# Changing an antibody Fv against S100 calcium binding protein V2

Target, S100 calcium binding protein V2 from Teleostei: MAQFSELEKAINTLVSQFHSASADNGPTLKTEEFKGLLSSELPNLVTGIGSEQGLSEILRKMGVADGEGISFKHFWNLIQSLATTQHSILGGQKGSKCSCILL

Starting Fv, numbered sequentially along each chain: VH: QVQLVQSGAEVKKPGASVKVSCKASGYSFTYSIIQWVRQAPGQGLEWMGEIDVIGNYPEYTENFKDRVTMTRDTSTSTVYMELSSLRSEDTAVYYCARWDLLSLEPGGFDVWGQGTLVTVSS VL: DIQMTQSPSSLSASVGDRVTITCGASENIDDFLNWYQQKPGKAPKLLIYGADNLADGVPSRFSGSGSGTDFTLTISSLQPEDFATYYCQNEFGSVWTFGQGTKVEIK

Predicted structure:
């Protein structure tokens, strides 16, 4: 029996946290559910979501169209952007392709 | 080698159902999102929807949501697409494709199955 | 749904020609656009992702450009193996639509 590695456990956590944020157990999150997920699980890496402009900017960078729910593929785009930003910061390079404010 | 291998061609009558399989190998199947795309003869590509393999959450386009079911079997690394109430205009090649969560090059459908021809004839 | 309109629907060209194909989106999709090549009887092959990034193993004669609603695929010097149909695809929003295709034929 294979056990999950720490990295595989981290990916499983991302998936489960995303889907557990859905009140109706559907495939997408409503905007308020997504905002709640970010506030509770990513408060240090994703900021500015308290304003309507900030949240709208993040959603657009994830590939979420106006008025549509957030699918896991959109959430994954955010995770990739955060990872790219962390890589750039730790490598001594400035800038971020994500408009998110990192702490 | 990363590949998606689909089940063989099918001939069906109107009103029947078809279930196409897509077996993955050479990568971590669980950590992917499998896409379904069809192509009618002489026509372009039509995205039908996708299934998030980890969460087992399919999403379908409006055109197919009432007739399509996507499922997965993690023990065999296989995704299935079942299309019911077949019509002649459903005659097409059906492709599965990977949207890879673990790729260093995000975006696009980087690996495609060979396609499955489904012919619906009276 | 976001509509993707390719132009032209077909073109004839000679080996060595510079070929340009355009793709228009019905609304702003930022850079969430891919290009695929398809030869008869075969599955599509990813060429360009994120509007301008070359996929692994794709020759450098292929390039993509654009953002927002207007996108371009360019083949700088057409080769015999490039005669195929090319599709753009939107990856913005919940429905990922393809353009209708552009067939590049030998002149």
């Amino acid at each position: 029996m294979a056990q999950f590695s720490e990295l595989e456990k981290a990916i499983n956590t991302l998936v489960s946290q995303f889907h557990s944020a859905s009140a109706d157990n559907g495939p997408t999150l409503k905007t308020e559910e997504f905002k709640g997920l970010l506030s509770s699980e990513l408060p240090n890496l994703v900021t500015g979501i308290g304003s309507e402009q900030g949240l709208s900017e993040i959603l657009r960078k994830m590939g979420v169209a106006d008025g549509e729910g957030i699918s896991f593929k959109h959430f994954w785009n955010l995770i990739q952007s955060l990872a790219t930003t962390q890589h750039s910061i730790l490598g001594g390079q400035k800038g971020s392709k994500c408009s998110c404010i990192l702490l | 080698q990363v590949q998606l291998v689909q089940s063989g061609a099918e001939v069906k009558k109107p009103g029947a159902s078809v279930k196409v399989s897509c077996k993955a190998s050479g990568y971590s199947f669980t950590y992917s999102i499998i896409q379904w795309v069809r192509q009618a003869p002489g026509q372009g590509l039509e995205w039908m929807g996708e299934i998030d393999v980890i969460g087992n959450y399919p999403e379908y386009t409006e055109n197919f949501k009432d007739r399509v079911t996507m499922t997965r079997d993690t023990s065999t690394s296989t995704v299935y697409m079942e299309l019911s109430s077949l019509r002649s205009e459903d005659t097409a090649v059906y492709y599965c494709a990977r949207w890879d969560l673990l790729s260093l090059e995000p975006g696009g459908f980087d690996v495609w199955g060979q396609g499955t021809l489904v012919t619906v004839s009276s | 749904d976001i509509q993707m309109t390719q132009s032209p629907s077909s073109l004839s060209a000679s080996v060595g020609d510079r070929v340009t194909i355009t793709c228009g989106a019905s609304e702003n999709i930022d850079d969430f656009l891919n290009w695929y090549q398809q030869k008869p009887g075969k599955a599509p092959k990813l060429l360009i992702y994120g509007a301008d990034n070359l996929a692994d193993g794709v020759p450098s004669r292929f390039s993509g450009s654009g953002s927002g609603t207007d996108f371009t695929l360019t083949i700088s010097s057409l080769q015999p193996e490039d005669f195929a149909t090319y599709y753009c695809q939107n990856e913005f929003g919940s429905v990922w639509t393809f353009g209708q295709g552009t067939k590049v034929e030998i002149k």

Every structure and binding outcome here comes from computation rather than experiment.

## Step 1: heavy-chain P106Q, light-chain F92Q

Q: Which binds more strongly, this variant or the starting design?

A: The starting design, by a wide predicted margin. Heavy-chain P106 in CDR-H3 rests against target Q80, and light-chain F92 in CDR-L3 covers target R60, G63, V64 and A65. Polar glutamines may replace this packing poorly, but the variant cannot be placed reliably.

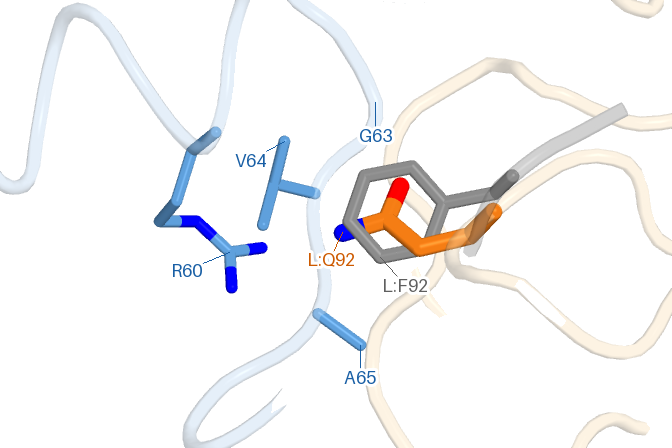
Light-chain F92Q near target R60, G63, V64 and A65, with the old side chain gray, the new orange and target residues blue. Only one of the repeated predictions is pictured each time, with dashes for its possible hydrogen bonds; some don't hold up in repeat predictions, and the text doesn't count them.

## Step 2: heavy-chain D52E, light-chain D30L

Q: Could these changes weaken the interaction?

A: Unlikely; they are predicted to strengthen it, and both carry forward. In CDR-H2, heavy-chain E52 keeps the hydrogen bond to target H19 and adds packing there, plausibly through its longer reach. Light-chain D30L in CDR-L1 trades a salt bridge with target R60 for glancing contact. Neither change can be credited alone.

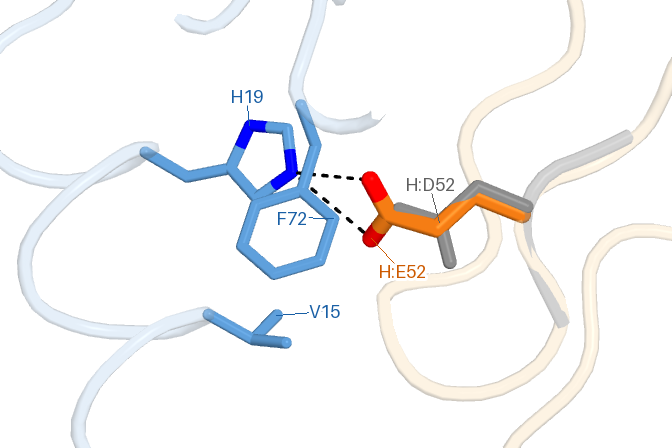
Heavy-chain D52E near target V15, H19 and F72.

## Step 3: heavy-chain G55I and Y57N

Q: How does this variant stack up against the running best?

A: Behind it in predicted binding. In CDR-H2, I55 gains packing against target V15 and H19, but N57 gives up the tyrosine's fit against target H19, G26 and P27. Heavy-chain E59 also loses target P27 and S71. These losses may outweigh the gain.

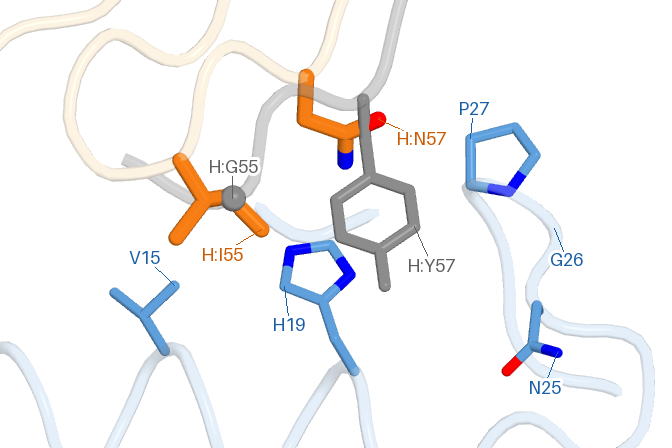
Heavy-chain G55I and Y57N near target V15, H19 and P27.

## Step 4: heavy-chain E52L, light-chain W96S

Q: What's the likely effect?

A: A predicted loss in binding. Heavy-chain L52 meets target F72 but cannot keep glutamate's hydrogen bond to target H19. In CDR-L3, the small light-chain S96 loses tryptophan's packing against target K73. This step cannot separate their effects.

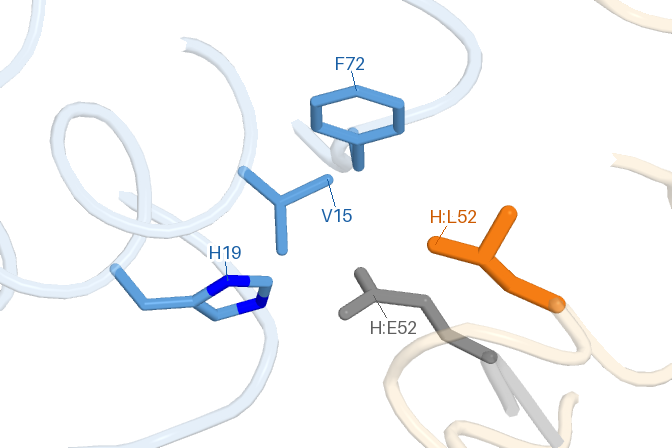
Heavy-chain E52L near target V15, H19 and F72.

## Step 5: heavy-chain I33K

Q: Does this change reduce affinity?

A: Yes, predicted affinity falls sharply. Heavy-chain I33 in CDR-H1 grazes target K73, so a lysine here may bring like charges together. That remains an inference, since the variant has no dependable modelled placement.

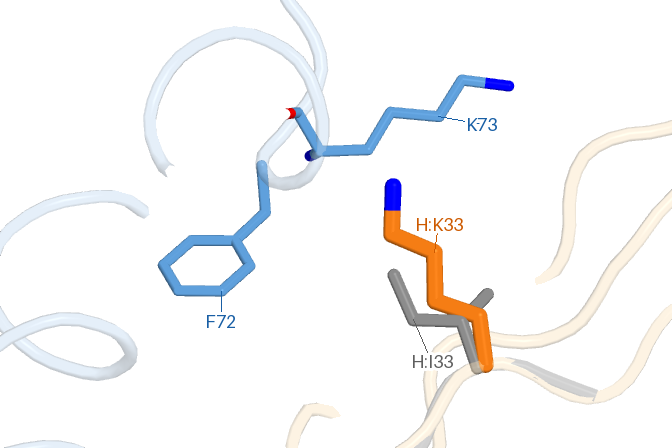
Heavy-chain I33K laid onto the earlier pose, near target F72 and K73.

## Step 6: heavy-chain Y57V

Q: Could this change boost binding?

A: No, predicted binding stays about level, and tyrosine is retained. Valine loses target G26 but still lies against target H19 and P27, suggesting that a smaller nonpolar group can stand in for the ring.

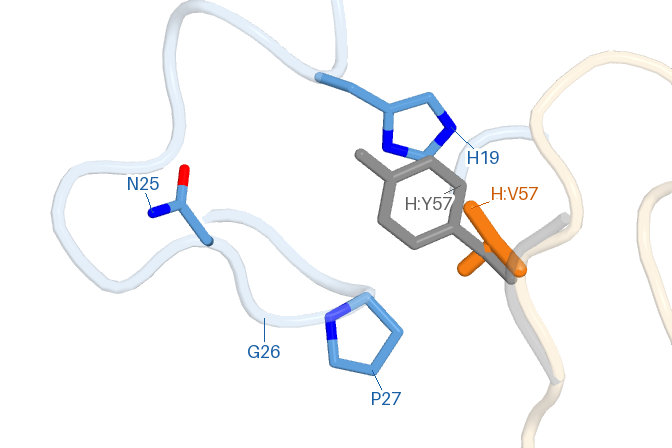
Heavy-chain Y57V near target H19, G26 and P27.

## Step 7: heavy-chain Y57H, light-chain F32E

Q: Which binds more strongly, this variant or the running best?

A: The running best is predicted to be far stronger. Heavy-chain Y57 contacts target H19, G26 and P27, while light-chain F32 in CDR-L1 covers target K61, M62 and G63. Burying a charge beside that methionine may be costly, but the variant's contacts are uncertain and histidine could also contribute.

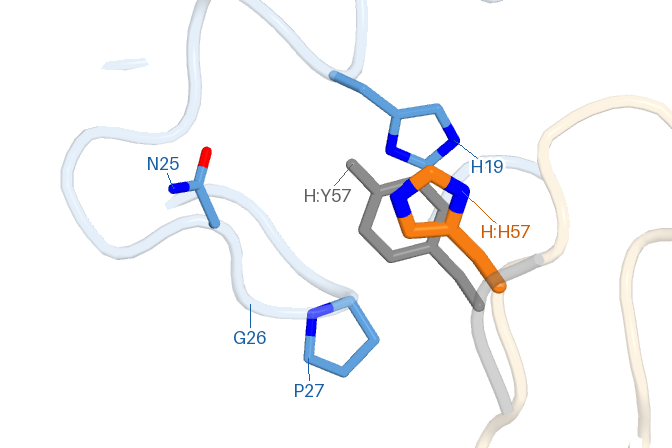
Heavy-chain Y57H near target H19, G26 and P27.

## Step 8: light-chain L30W and F92W

Q: Could these changes weaken the interaction?

A: Yes, they are expected to weaken it. W30 packs against target R60, which leucine only brushes, and W92 keeps phenylalanine's contacts with target R60, G63, V64 and A65. The contacts do not explain why the larger side chains fare worse.

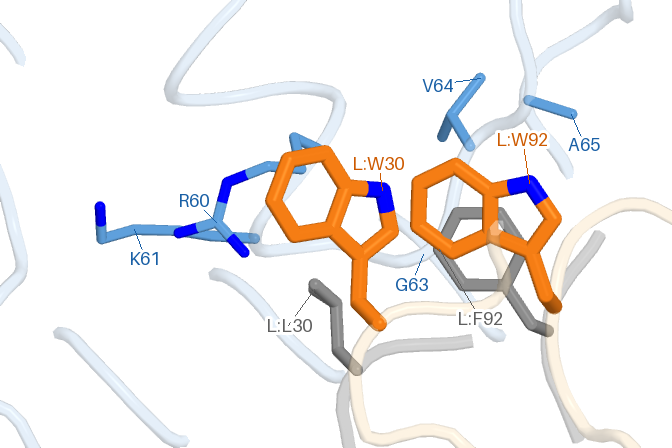
Light-chain L30W and F92W near target R60, K61, G63 and A65.

## Step 9: heavy-chain I54F, light-chain F92L

Q: How does this variant compare with the running best?

A: Far behind in modelled binding. Heavy-chain F54 in CDR-H2 touches target N12 and V15, as isoleucine does. Light-chain L92 keeps target G63 and A65 but loses R60 and V64. Leucine may cover this patch less well than a flat ring, though neither change is isolated.

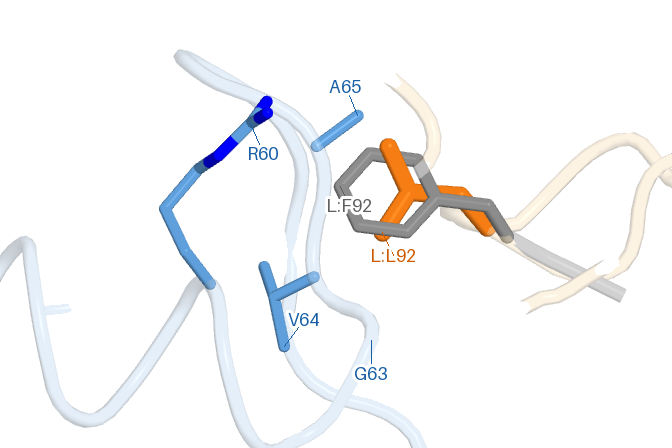
Light-chain F92L near target R60, G63, V64 and A65.

## Step 10: heavy-chain L102V, light-chain F32I

Q: What effect is this pair likely to have?

A: A large predicted loss in binding. Heavy-chain L102 in CDR-H3 reaches target I11, and light-chain F32 spans target K61, M62 and G63. Smaller, beta-branched replacements may fit poorly despite being hydrophobic, but no trustworthy structure shows this.

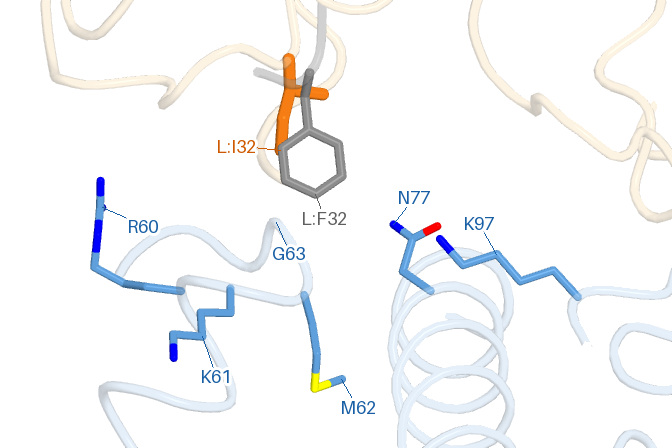
Light-chain F32I near target K61, M62 and G63.

## Step 11: heavy-chain L104I, light-chain G93N

Q: Do these changes reduce affinity?

A: Yes, computed affinity decreases. Heavy-chain L104I in CDR-H3 turns a faint contact with target Q80 into a backbone hydrogen bond. Light-chain N93 in CDR-L3 keeps glycine's backbone bonds to target G63 and H74 and adds packing against target E68. However, light-chain S94 loses its hydrogen bonds to that glutamate, perhaps crowded out by the asparagine.

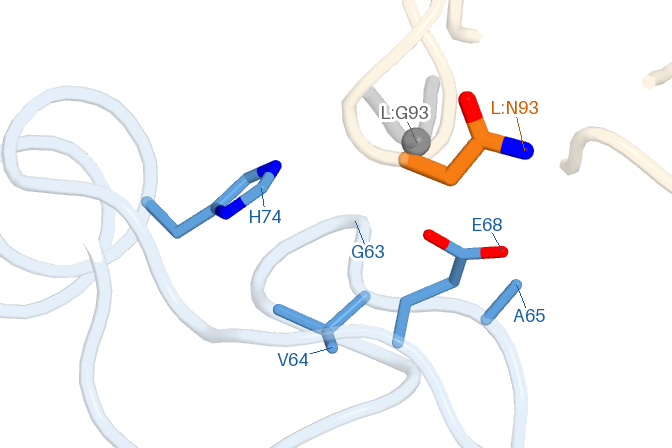
Light-chain G93N near target G63, E68 and H74.

## Step 12: heavy-chain P106F, light-chain F32W

Q: Could this pair boost binding?

A: No, it is predicted to reduce binding. Heavy-chain F106 keeps proline's contact with target Q80. Light-chain W32 retains target M62 and G63 but exchanges K61 for N77. The larger ring may suit this site less well, although both changes could matter.

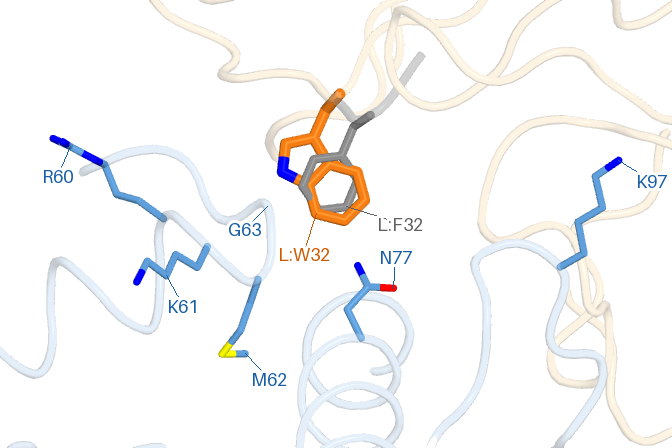
Light-chain F32W near target K61, M62, G63 and N77.

## Step 13: heavy-chain W99Q and P106F

Q: Does this variant or the running best bind more strongly?

A: Neither; the predictions look equivalent, so the running best stays. In CDR-H3, Q99 loses tryptophan's packing against target K73 and W76, while F106 reaches target W76 as well as Q80. One aromatic ring may be compensating for the other.

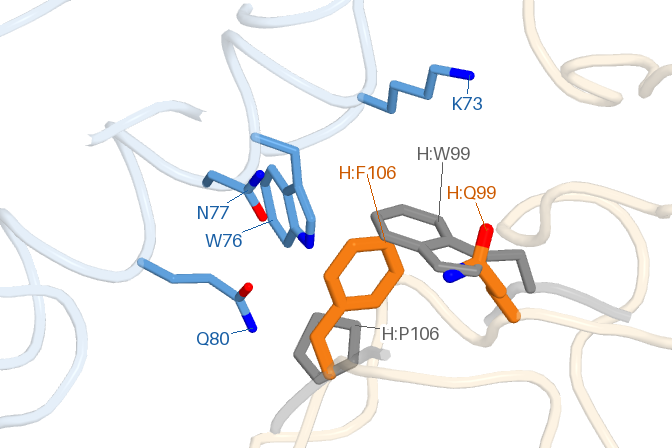
Heavy-chain W99Q and P106F near target K73, W76 and Q80.

## Step 14: heavy-chain P58V, light-chain W96S

Q: Could this pair weaken the interaction?

A: Unlikely; it is predicted to strengthen it, and both changes carry forward. Heavy-chain P58 in CDR-H2 skims target P27, and light-chain W96 leans on target K73. Neither replacement makes lasting contact, but the antibody shifts. Heavy-chain E52 swaps its hydrogen bond to target H19 for bonds to target S71 and the F72 backbone, while heavy-chain Y31 trades target E8 for V15. This reseating may explain the gain, without showing which change drives it.

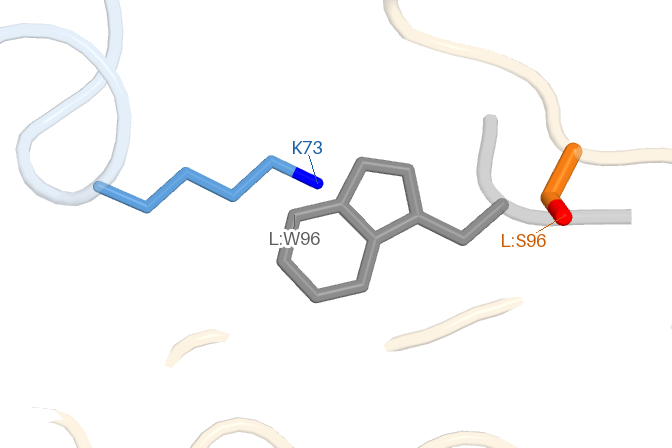
Light-chain W96S near target K73.

## Step 15: heavy-chain G55F

Q: How does this variant stack up against the running best?

A: Ahead of it in predicted binding, so the change carries forward. Glycine hardly reaches target H19 and P27, whereas phenylalanine nestles against target V15, F18, H19, P27 and F72. Filling this largely hydrophobic patch probably outweighs heavy-chain Y31 losing target I11.

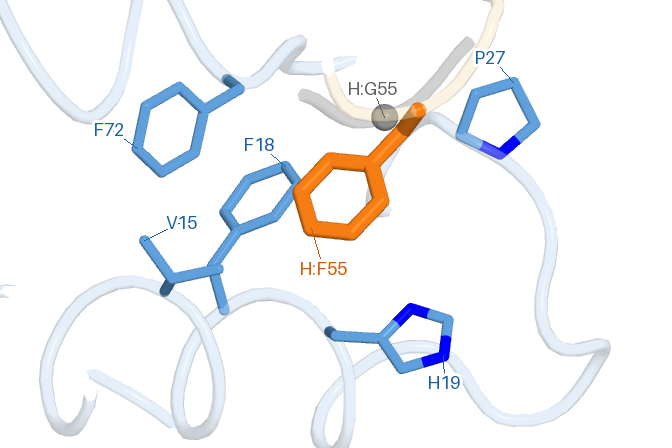
Heavy-chain G55F near target V15, F18, H19, P27 and F72.

## Step 16: heavy-chain E52L

Q: What's the likely effect of this change alone?

A: A large predicted loss in binding. Glutamate hydrogen-bonds to target S71 and the backbone of target F72 and K73. Leucine's side chain cannot, and makes only marginal contact. Heavy-chain Y31 and I54 also lose target F72, suggesting that the glutamate anchors nearby packing. The result agrees with step 4 and now isolates the change.

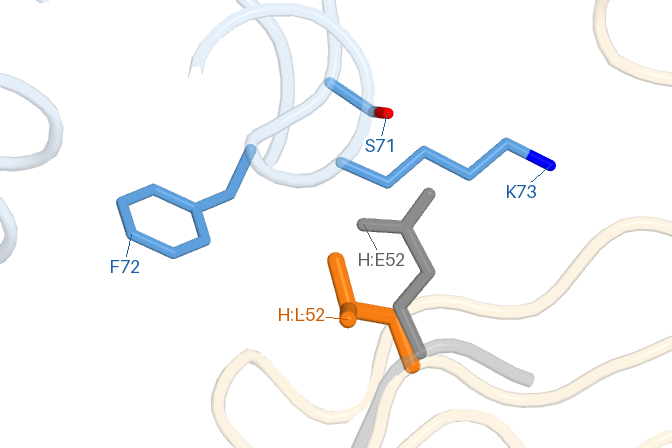
Heavy-chain E52L near target S71, F72 and K73.

## What this target wants from a binder

The overall best design combines heavy-chain D52E, G55F and P58V with light-chain D30L and W96S. It is predicted to bind far better than the start, with moderate confidence in the modelled interface.

Final sequence: VH: QVQLVQSGAEVKKPGASVKVSCKASGYSFTYSIIQWVRQAPGQGLEWMGEIEVIFNYVEYTENFKDRVTMTRDTSTSTVYMELSSLRSEDTAVYYCARWDLLSLEPGGFDVWGQGTLVTVSS VL: DIQMTQSPSSLSASVGDRVTITCGASENILDFLNWYQQKPGKAPKLLIYGADNLADGVPSRFSGSGSGTDFTLTISSLQPEDFATYYCQNEFGSVSTFGQGTKVEIK

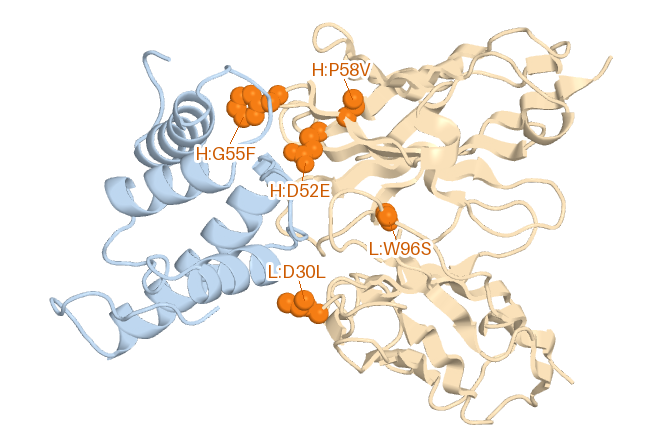
The final complex, with the target pale blue, the binder pale orange and side chains that differ from the start as orange spheres.

The predictions most clearly favor a polar anchor beside aromatic packing in CDR-H2. Heavy-chain E52 bonds to target S71 and the adjoining backbone, while heavy-chain F55 covers the patch around target V15, F18 and F72. Single changes support both choices. Heavy-chain position 57 accepts tyrosine or valine, at least in the earlier pose.

Around target K73, the favored design keeps a salt bridge from heavy-chain E50 and nonpolar packing from heavy-chain I33, while heavy-chain L101 and L102 cover target W76. On the light chain, the predictions favor phenylalanines at 32 and 92 against the target's R60 to A65 stretch, with small G93 and S94 bonding to target G63 and E68. The light-chain evidence is less direct because those changes always come in pairs.

The predictions argue against lysine at heavy-chain 33, leucine at heavy-chain 52 and, more tentatively, replacing either light-chain phenylalanine or enlarging light-chain G93. Extra contact alone is a poor guide: bulkier variants can fall behind, while one that gives up a contact can settle into a better predicted fit.